A nanobody for a Pseudomonas tail assembly chaperone

The target, a Pseudomonas tail assembly chaperone or one domain of it: MAKISFQQNPTFKVDVEIPRVGGSAVKVPFTFNYLNRDQLAEFTDAEIQYSKEISDLIKDEQPSVKEVSAKAEEFQFDQLKKAINSWGFSEDLTDDNLRAVIRSAVAVPIAILDAYKGAYNKAREGNLPA

The starting nanobody, numbered sequentially along the chain: QVQLQESGGGLVQAGGSLRLSCAASGTIIIYFPRGWYRQAPGKERELVAGISYSGSTNYADSVKGRFTISRDNAKNTVYLQMNSLKPEDTAVYYCAVKPVSGLWREELVVYWGQGTQVTVSS

Co-folded model of the target and the binder:
């Protein structure tokens, strides 16, 4: 009799279309961490809290584009630290290199996060109601 | 201040087309994802389409193949091309902005437009 574990795979793979300035996007393979139900809830709560912080900042303090961008960079770093297990860039996956990727172009961290969250969305659309 | 101004709504016959525009004031949100929600009378507001700064899109199943979202980042404007319109598409359409990439949840929306009416007659 085959034994069936309830454990989910700890990671999953996605090819991410990375935008390139002045050229065509390049496919880069990523391995992402699977977030269990509690971890996904924490990730979602952080997104809601960040959205409130940004709304309050813009409404109350009239920040510069640079200030808002810096807040986004910091939040994207926190998200991608949780999401990325490994990446297909030639550089090692380190905190410094992750910050460099985020700062390299606005569209790059956005593309990575969209791909990560899109993989979860496809699973939910195919198997579970929203 | 950030403000969103929808335009392009109106009355159209079934099978027709409309193009909605949402111009945003304030360069501070230029990198934020944009989306369109709609609300028919007596119904909950629902996502129609979303687009990220990088151009990644998503659509409600009910509009796939008929609606196309696009954005012009230089003009800080998002568009919704609505083709093959059906009476079921009749609703107030709202432009939406969220600061977080990825899936659209109404709780993440930080700015809403005032809405533009789309009416599709049979």
């Amino acid at each position: 009799m085959a034994k069936i574990s309830f454990q989910q795979n700890p990671t999953f793979k996605v090819d991410v279309e990375i935008p390139r300035v002045g050229g065509s996007a390049v496919k880069v393979p990523f391995t992402f961490n699977y977030l269990n139900r509690d971890q996904l809830a924490e990730f979602t709560d952080a997104e809601i809290q960040y959205s409130k912080e940004i709304s309050d900042l813009i409404k109350d303090e009239q920040p510069s584009v640079k200030e808002v961008s810096a807040k986004a960079e910091e939040f994207q770093f926190d998200q991608l630290k949780k999401a990325i297990n490994s990446w297909g860039f030639s550089e090692d996956l380190t905190d410094d290199n992750l910050r460099a990727v985020i700062r390299s172009a606005v569209a790059v961290p956005i593309a990575i996060l969209d791909a990560y969250k899109g993989a979860y969305n496809k699973a939910r659309e195919g198997n579970l109601p929203a | 201040q950030v403000q969103l101004q929808e335009s392009g709504g109106g009355l159209v016959q079934a099978g027709g087309s409309l193009r909605l525009s949402c111009a945003a004031s304030g360069t501070i949100i230029i990198y934020f994802p944009r989306g369109w929600y709609r609300q028919a009378p007596g119904k909950e507001r629902e996502l129609v389409a979303g687009i990220s700064y990088s151009g990644s899109t998503n659509y409600a199943d009910s509009v796939k193949g008929r609606f196309t979202i696009s954005r012009d980042n230089a003009k800080n404007t998002v568009y919704l091309q609505m083709n093959s319109l059906k009476p079921e598409d009749t609703a107030v359409y709202y432009c939406a902005v969220k600061p977080v990439s990825g899936l659209w949840r109404e709780e993440l929306v930080v700015y809403w437009g005032q809405g533009t009416q789309v009416t599709v007659s049979s």

Every structure and effect described here was predicted, and no binding measurements were involved.

The first design changed phenylalanine 32 to valine, tyrosine 53 to leucine and serine 101 to glycine. Predicted binding was greatly reduced, with no reliable complex. The starting nanobody's Phe32 had touched target Ile54, its Tyr53 had covered Ala107 and Ile110, and its Ser101 backbone had hydrogen-bonded to Lys117. Shrinking both aromatics may have cost too much hydrophobic contact.

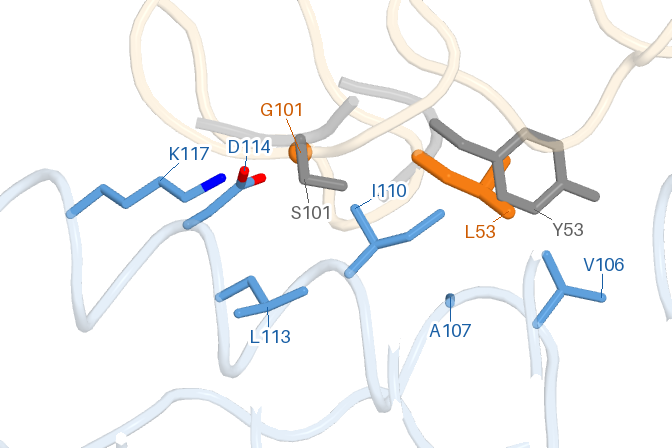
Serine 101 to glycine and tyrosine 53 to leucine, with old side chains gray, new ones orange and target residues, including Ile110 and Lys117, blue. Dashes in these pictures mark polar contacts in a single prediction; some don't hold up in repeat predictions, and the text doesn't count them.

Next came proline 99 to isoleucine and leucine 103 to tyrosine, both in CDR3. Predicted binding was essentially unchanged, so the start remained the incumbent, our best so far. Isoleucine kept proline's contacts with target Tyr50, Ser51 and Ile54, and tyrosine rested on Asn121, which leucine had only grazed. Contacts lost in CDR1 and CDR2 perhaps offset that gain.

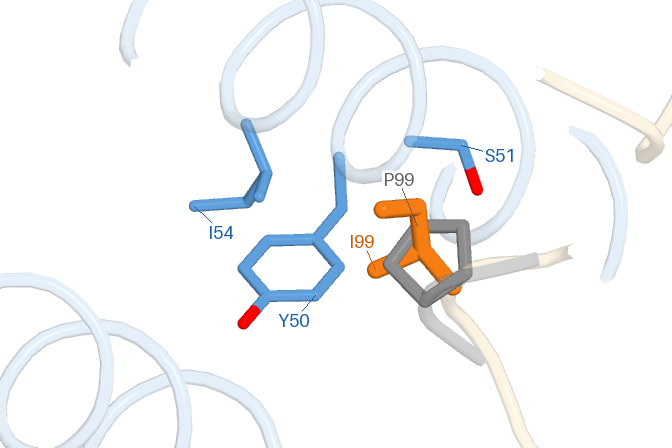
Proline 99 to isoleucine, beside target Tyr50, Ser51 and Ile54.

With phenylalanine 32 to isoleucine and arginine 105 to alanine, the nanobody was predicted to bind far worse. No dependable pose emerged. Its Arg105 had lain against target Thr44 and formed a salt bridge with Glu47, which alanine cannot do, but the missing ring at 32 could equally have been responsible.

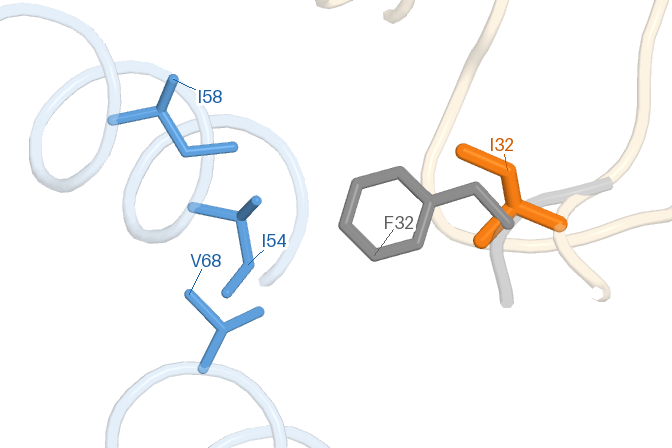
Phenylalanine 32 to isoleucine, near target Ile54, Ile58 and Val68.

Pairing tyrosine 53 to leucine with proline 99 to isoleucine also sharply reduced predicted binding, leaving the pose uncertain. The binder's Ile99 had been tolerated in other company, so suspicion fell on Leu53, which may cover target Ala107 and Ile110 less well than a broad ring.

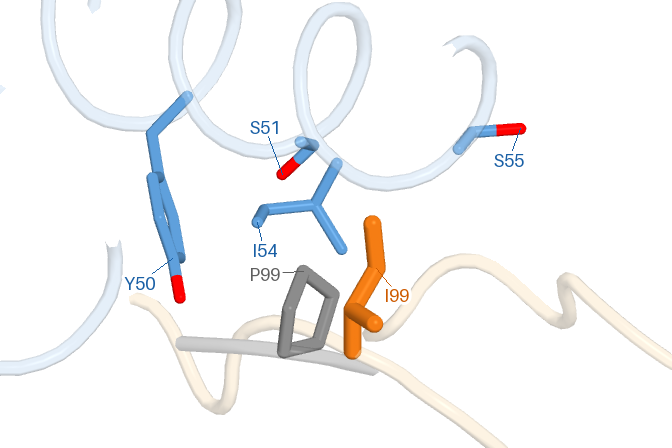
Proline 99 to isoleucine, with target Tyr50, Ser51, Ile54 and Ser55.

The fifth design took phenylalanine 32 to glutamate and arginine 105 to aspartate. It was predicted to bind much worse, and could not be placed with confidence. In the old pose, one new acid would have faced the target's nonpolar Ile54 and the other its negatively charged Glu47, both plausible penalties.

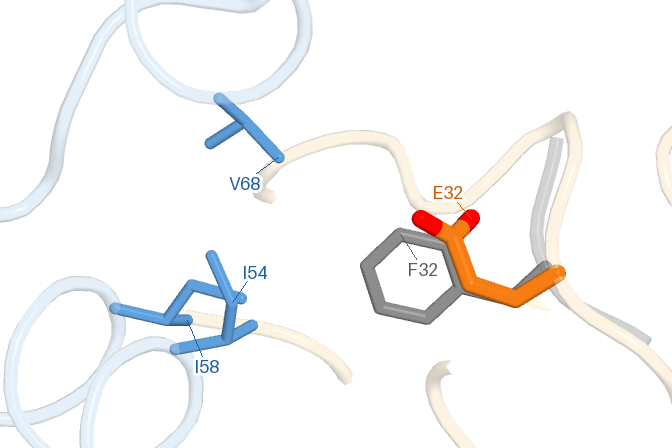
Glutamate replacing phenylalanine 32, near target Ile54, Ile58 and Val68.

Then came isoleucine 28 to arginine, isoleucine 29 to tryptophan and valine 100 to lysine. Predicted binding fell steeply, without a trustworthy pose. The binder's Ile28 had nestled against target Ile58, Pro63 and Val68, and its Val100 against Glu47, Tyr50 and Phe75, while its Ile29 had no steady partner. Burying charges in those largely hydrophobic patches was probably costly.

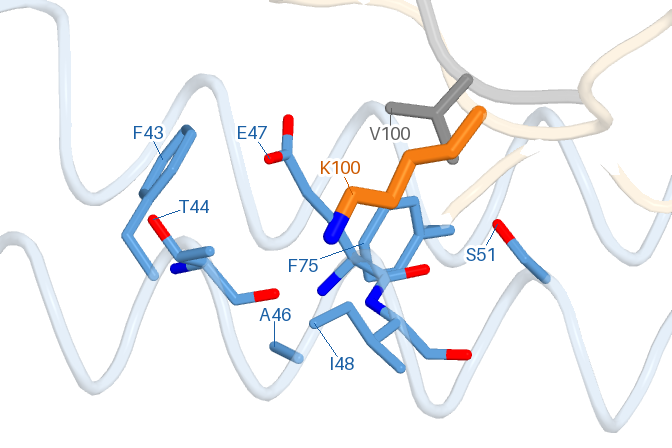
Valine 100 to lysine, overlaid on the earlier pose near target Glu47 and Phe75.

Changing phenylalanine 32 to isoleucine, valine 100 to tyrosine and leucine 108 to asparagine greatly reduced predicted binding too. No convincing complex formed. Besides losing the ring at 32, the binder may have crowded target Tyr50 and Phe75, and it put a polar amide where leucine had met Glu47 and Ile48.

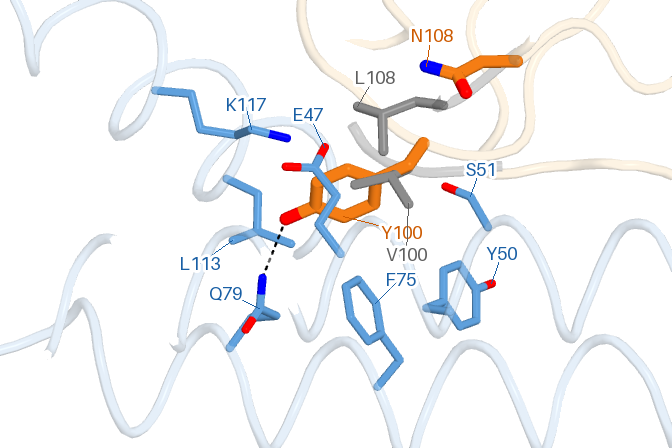
Valine 100 to tyrosine and leucine 108 to asparagine, with target Glu47, Tyr50 and Phe75.

Another design changed phenylalanine 32 to tyrosine, serine 101 to tyrosine and glycine 102 to tyrosine. Predicted binding was far weaker and the pose unresolved. The binder's Ser101 and Gly102 had both lain near target Lys117, where two large rings may not have fitted.

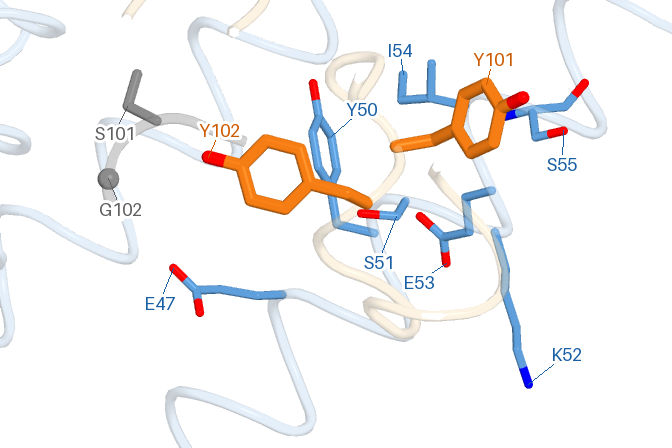
Serine 101 and glycine 102 each changed to tyrosine, overlaid on the earlier pose with target Glu47, Tyr50 and Ile54.

The ninth design combined tyrosine 31 to proline, serine 54 to threonine and arginine 105 to leucine. Predicted binding improved, and all three passed into a new incumbent. Proline kept the contact with target Val106. Where serine had only skimmed the surface, threonine settled against Ala107, Ile110 and Ala111 and hydrogen-bonded to Asp114. Leucine gave up the salt bridge to Glu47, so that pairing was apparently dispensable. No single mutation could be credited.

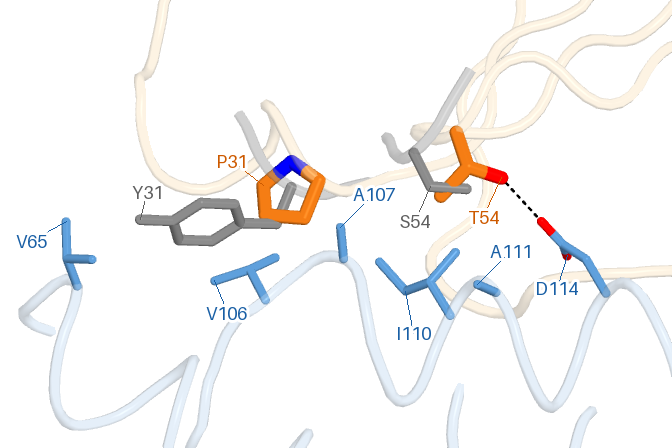
Serine 54 to threonine and tyrosine 31 to proline, with target Val106, Ile110 and Asp114.

On that background, isoleucine 29 to threonine, glycine 102 to threonine and leucine 108 to alanine sharply reduced predicted binding. The pose became unreliable. The binder's Ile29 and Gly102 had made little contact, so losing leucine's reach toward target Ile48 was a reasonable suspect, although position 29 might have supported CDR1 from within.

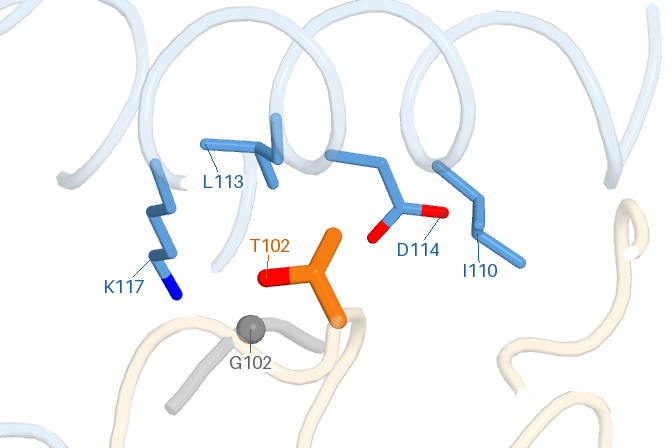
Glycine 102 to threonine, overlaid on the earlier pose near target Asp114 and Lys117.

Lysine 98 to asparagine, together with glycine 102 to threonine, improved predicted binding, and both joined the incumbent. The pose shifted. The binder's Thr102 hydrogen-bonded to target Glu47 and leaned on Lys117, its Leu103 reached Glu47 and Ile48, and its Phe32 gained Val68, while its Ser101 lost the backbone bond to Lys117. Neither residue at 98 touched the target steadily, so any effect there was presumably indirect.

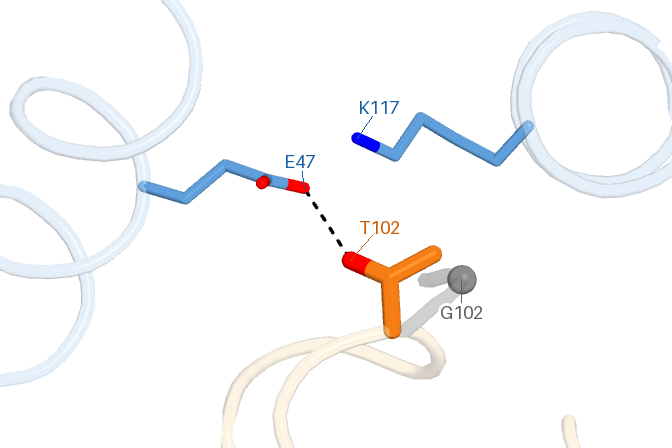
Glycine 102 to threonine, with target Glu47 and Lys117.

Isoleucine 29 to threonine, threonine 54 to glycine and valine 110 to glycine followed. This design was predicted to bind far worse and had no credible pose. The binder's Val110 had rested on target Ser55, with a backbone hydrogen bond to Lys59. The two glycines removed that side chain and the one covering Ile110 and Ala111, and may also have loosened the loops.

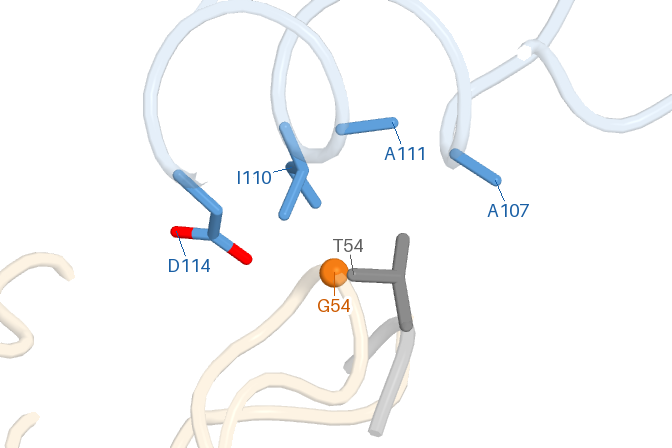
Threonine 54 to glycine, overlaid on the earlier pose beside target Ile110, Ala111 and Asp114.

With proline 31 to leucine, phenylalanine 32 to tryptophan and valine 100 to methionine, predicted binding again dropped greatly. The model found no secure placement. The incumbent's Pro31 had touched target Val106, its Phe32 Ile54, Ile58 and Val68, and its Val100 Tyr50 and Phe75. All three replacements were hydrophobic but larger, suggesting that shape mattered as well.

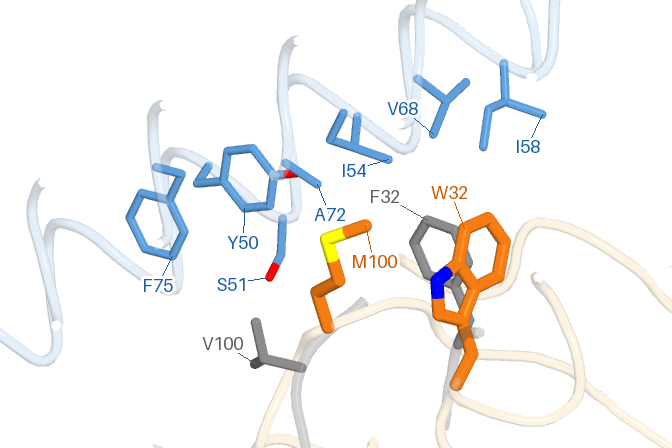
Valine 100 to methionine and phenylalanine 32 to tryptophan, with target Tyr50, Ile54, Val68 and Phe75.

Next were isoleucine 28 to phenylalanine, threonine 54 to isoleucine and tyrosine 111 to histidine, and predicted binding was much reduced. The binder's Phe28 kept target Ile58 but lost Val65 and Val68. Its Ile54 still touched Asp114 but could not hydrogen-bond to it, and its His111 let go of Ile58 and Lys59. The losses probably added up.

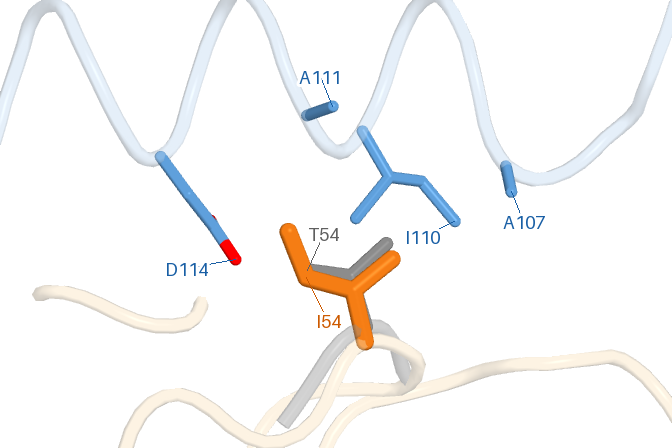
Threonine 54 to isoleucine, against target Ala107, Ile110, Ala111 and Asp114.

A design carrying serine 52 to glutamate, tyrosine 53 to phenylalanine and leucine 103 to isoleucine was predicted to bind far worse. Serine had hydrogen-bonded to target Asp114, and glutamate instead brought a negative charge close to it, making repulsion the likeliest explanation. Phenylalanine also lost target Val106, whereas isoleucine preserved the contacts with Glu47 and Ile48.

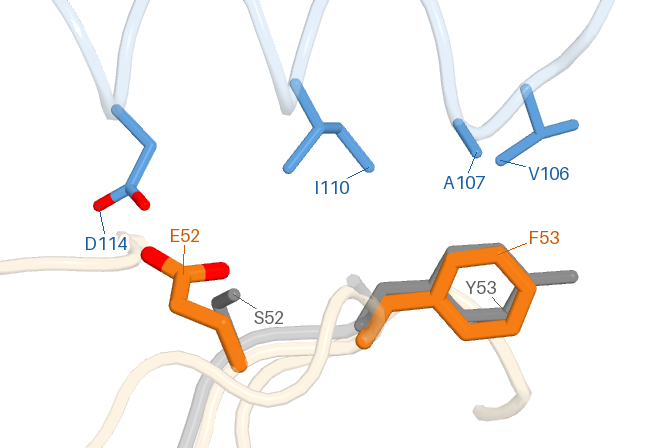
Tyrosine 53 to phenylalanine and serine 52 to glutamate, with target Val106, Ile110 and Asp114.

Changing proline 31 to tyrosine, threonine 54 to alanine and threonine 102 to glycine improved predicted binding, giving a new incumbent. The restored tyrosine still met target Val106. Alanine kept Ile110 and Ala111 but lost Ala107 and the bond to Asp114, and the restored glycine had no steady contact. Meanwhile, the binder's Pro99 regained target Ile54, its Val100 regained Glu47, and its Ser101 traded a hydrogen bond to Asp114 for its old backbone bond to Lys117. This exchange of contacts did not clearly explain the gain.

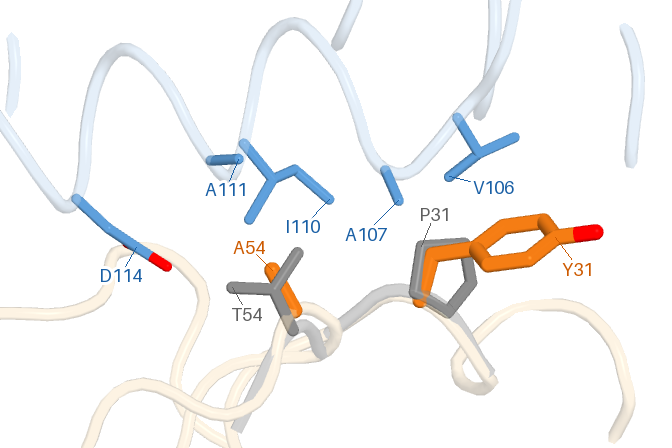
Threonine 54 to alanine and proline 31 to tyrosine, with target Val106, Ile110 and Ala111.

That design was the best overall, with a confidently modelled interface and predicted binding far better than the start's. Three mutations remained: serine 54 to alanine, lysine 98 to asparagine and arginine 105 to leucine.

Its sequence was: QVQLQESGGGLVQAGGSLRLSCAASGTIIIYFPRGWYRQAPGKERELVAGISYAGSTNYADSVKGRFTISRDNAKNTVYLQMNSLKPEDTAVYYCAVNPVSGLWLEELVVYWGQGTQVTVSS

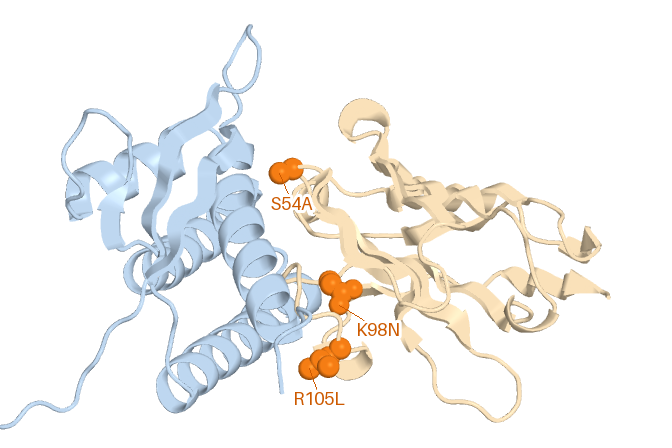
The final complex, with the target pale blue, the binder pale orange and side chains differing from the start as orange spheres.

So what did this target want? Mutations always came in groups, so individual preferences remained inferences. The predictions favored hydrophobic side chains of the right shape along its helices: binder Ile28 and Phe32 around target Ile58, Val100 against Tyr50 and Phe75, and Leu103 and Leu108 on Ile48. The binder's Pro99, Val110 and Tyr111 extended that coverage from target Ser51 to Ile58, with backbone hydrogen bonds from its Ser101 to Lys117 and its Val110 to Lys59.

Around target Val106 to Asp114, the predictions favored tyrosine at binder position 53, tyrosine or proline at 31, a small side chain such as alanine or threonine at 54, and serines at 52 and 56 to hydrogen-bond with the aspartate. They did not require a salt bridge to target Glu47. They argued against an acid beside target Asp114, charges in the hydrophobic patches, trimming binder Leu108, and replacing binder Phe32 or Val100, since every design that altered either was predicted to bind far worse.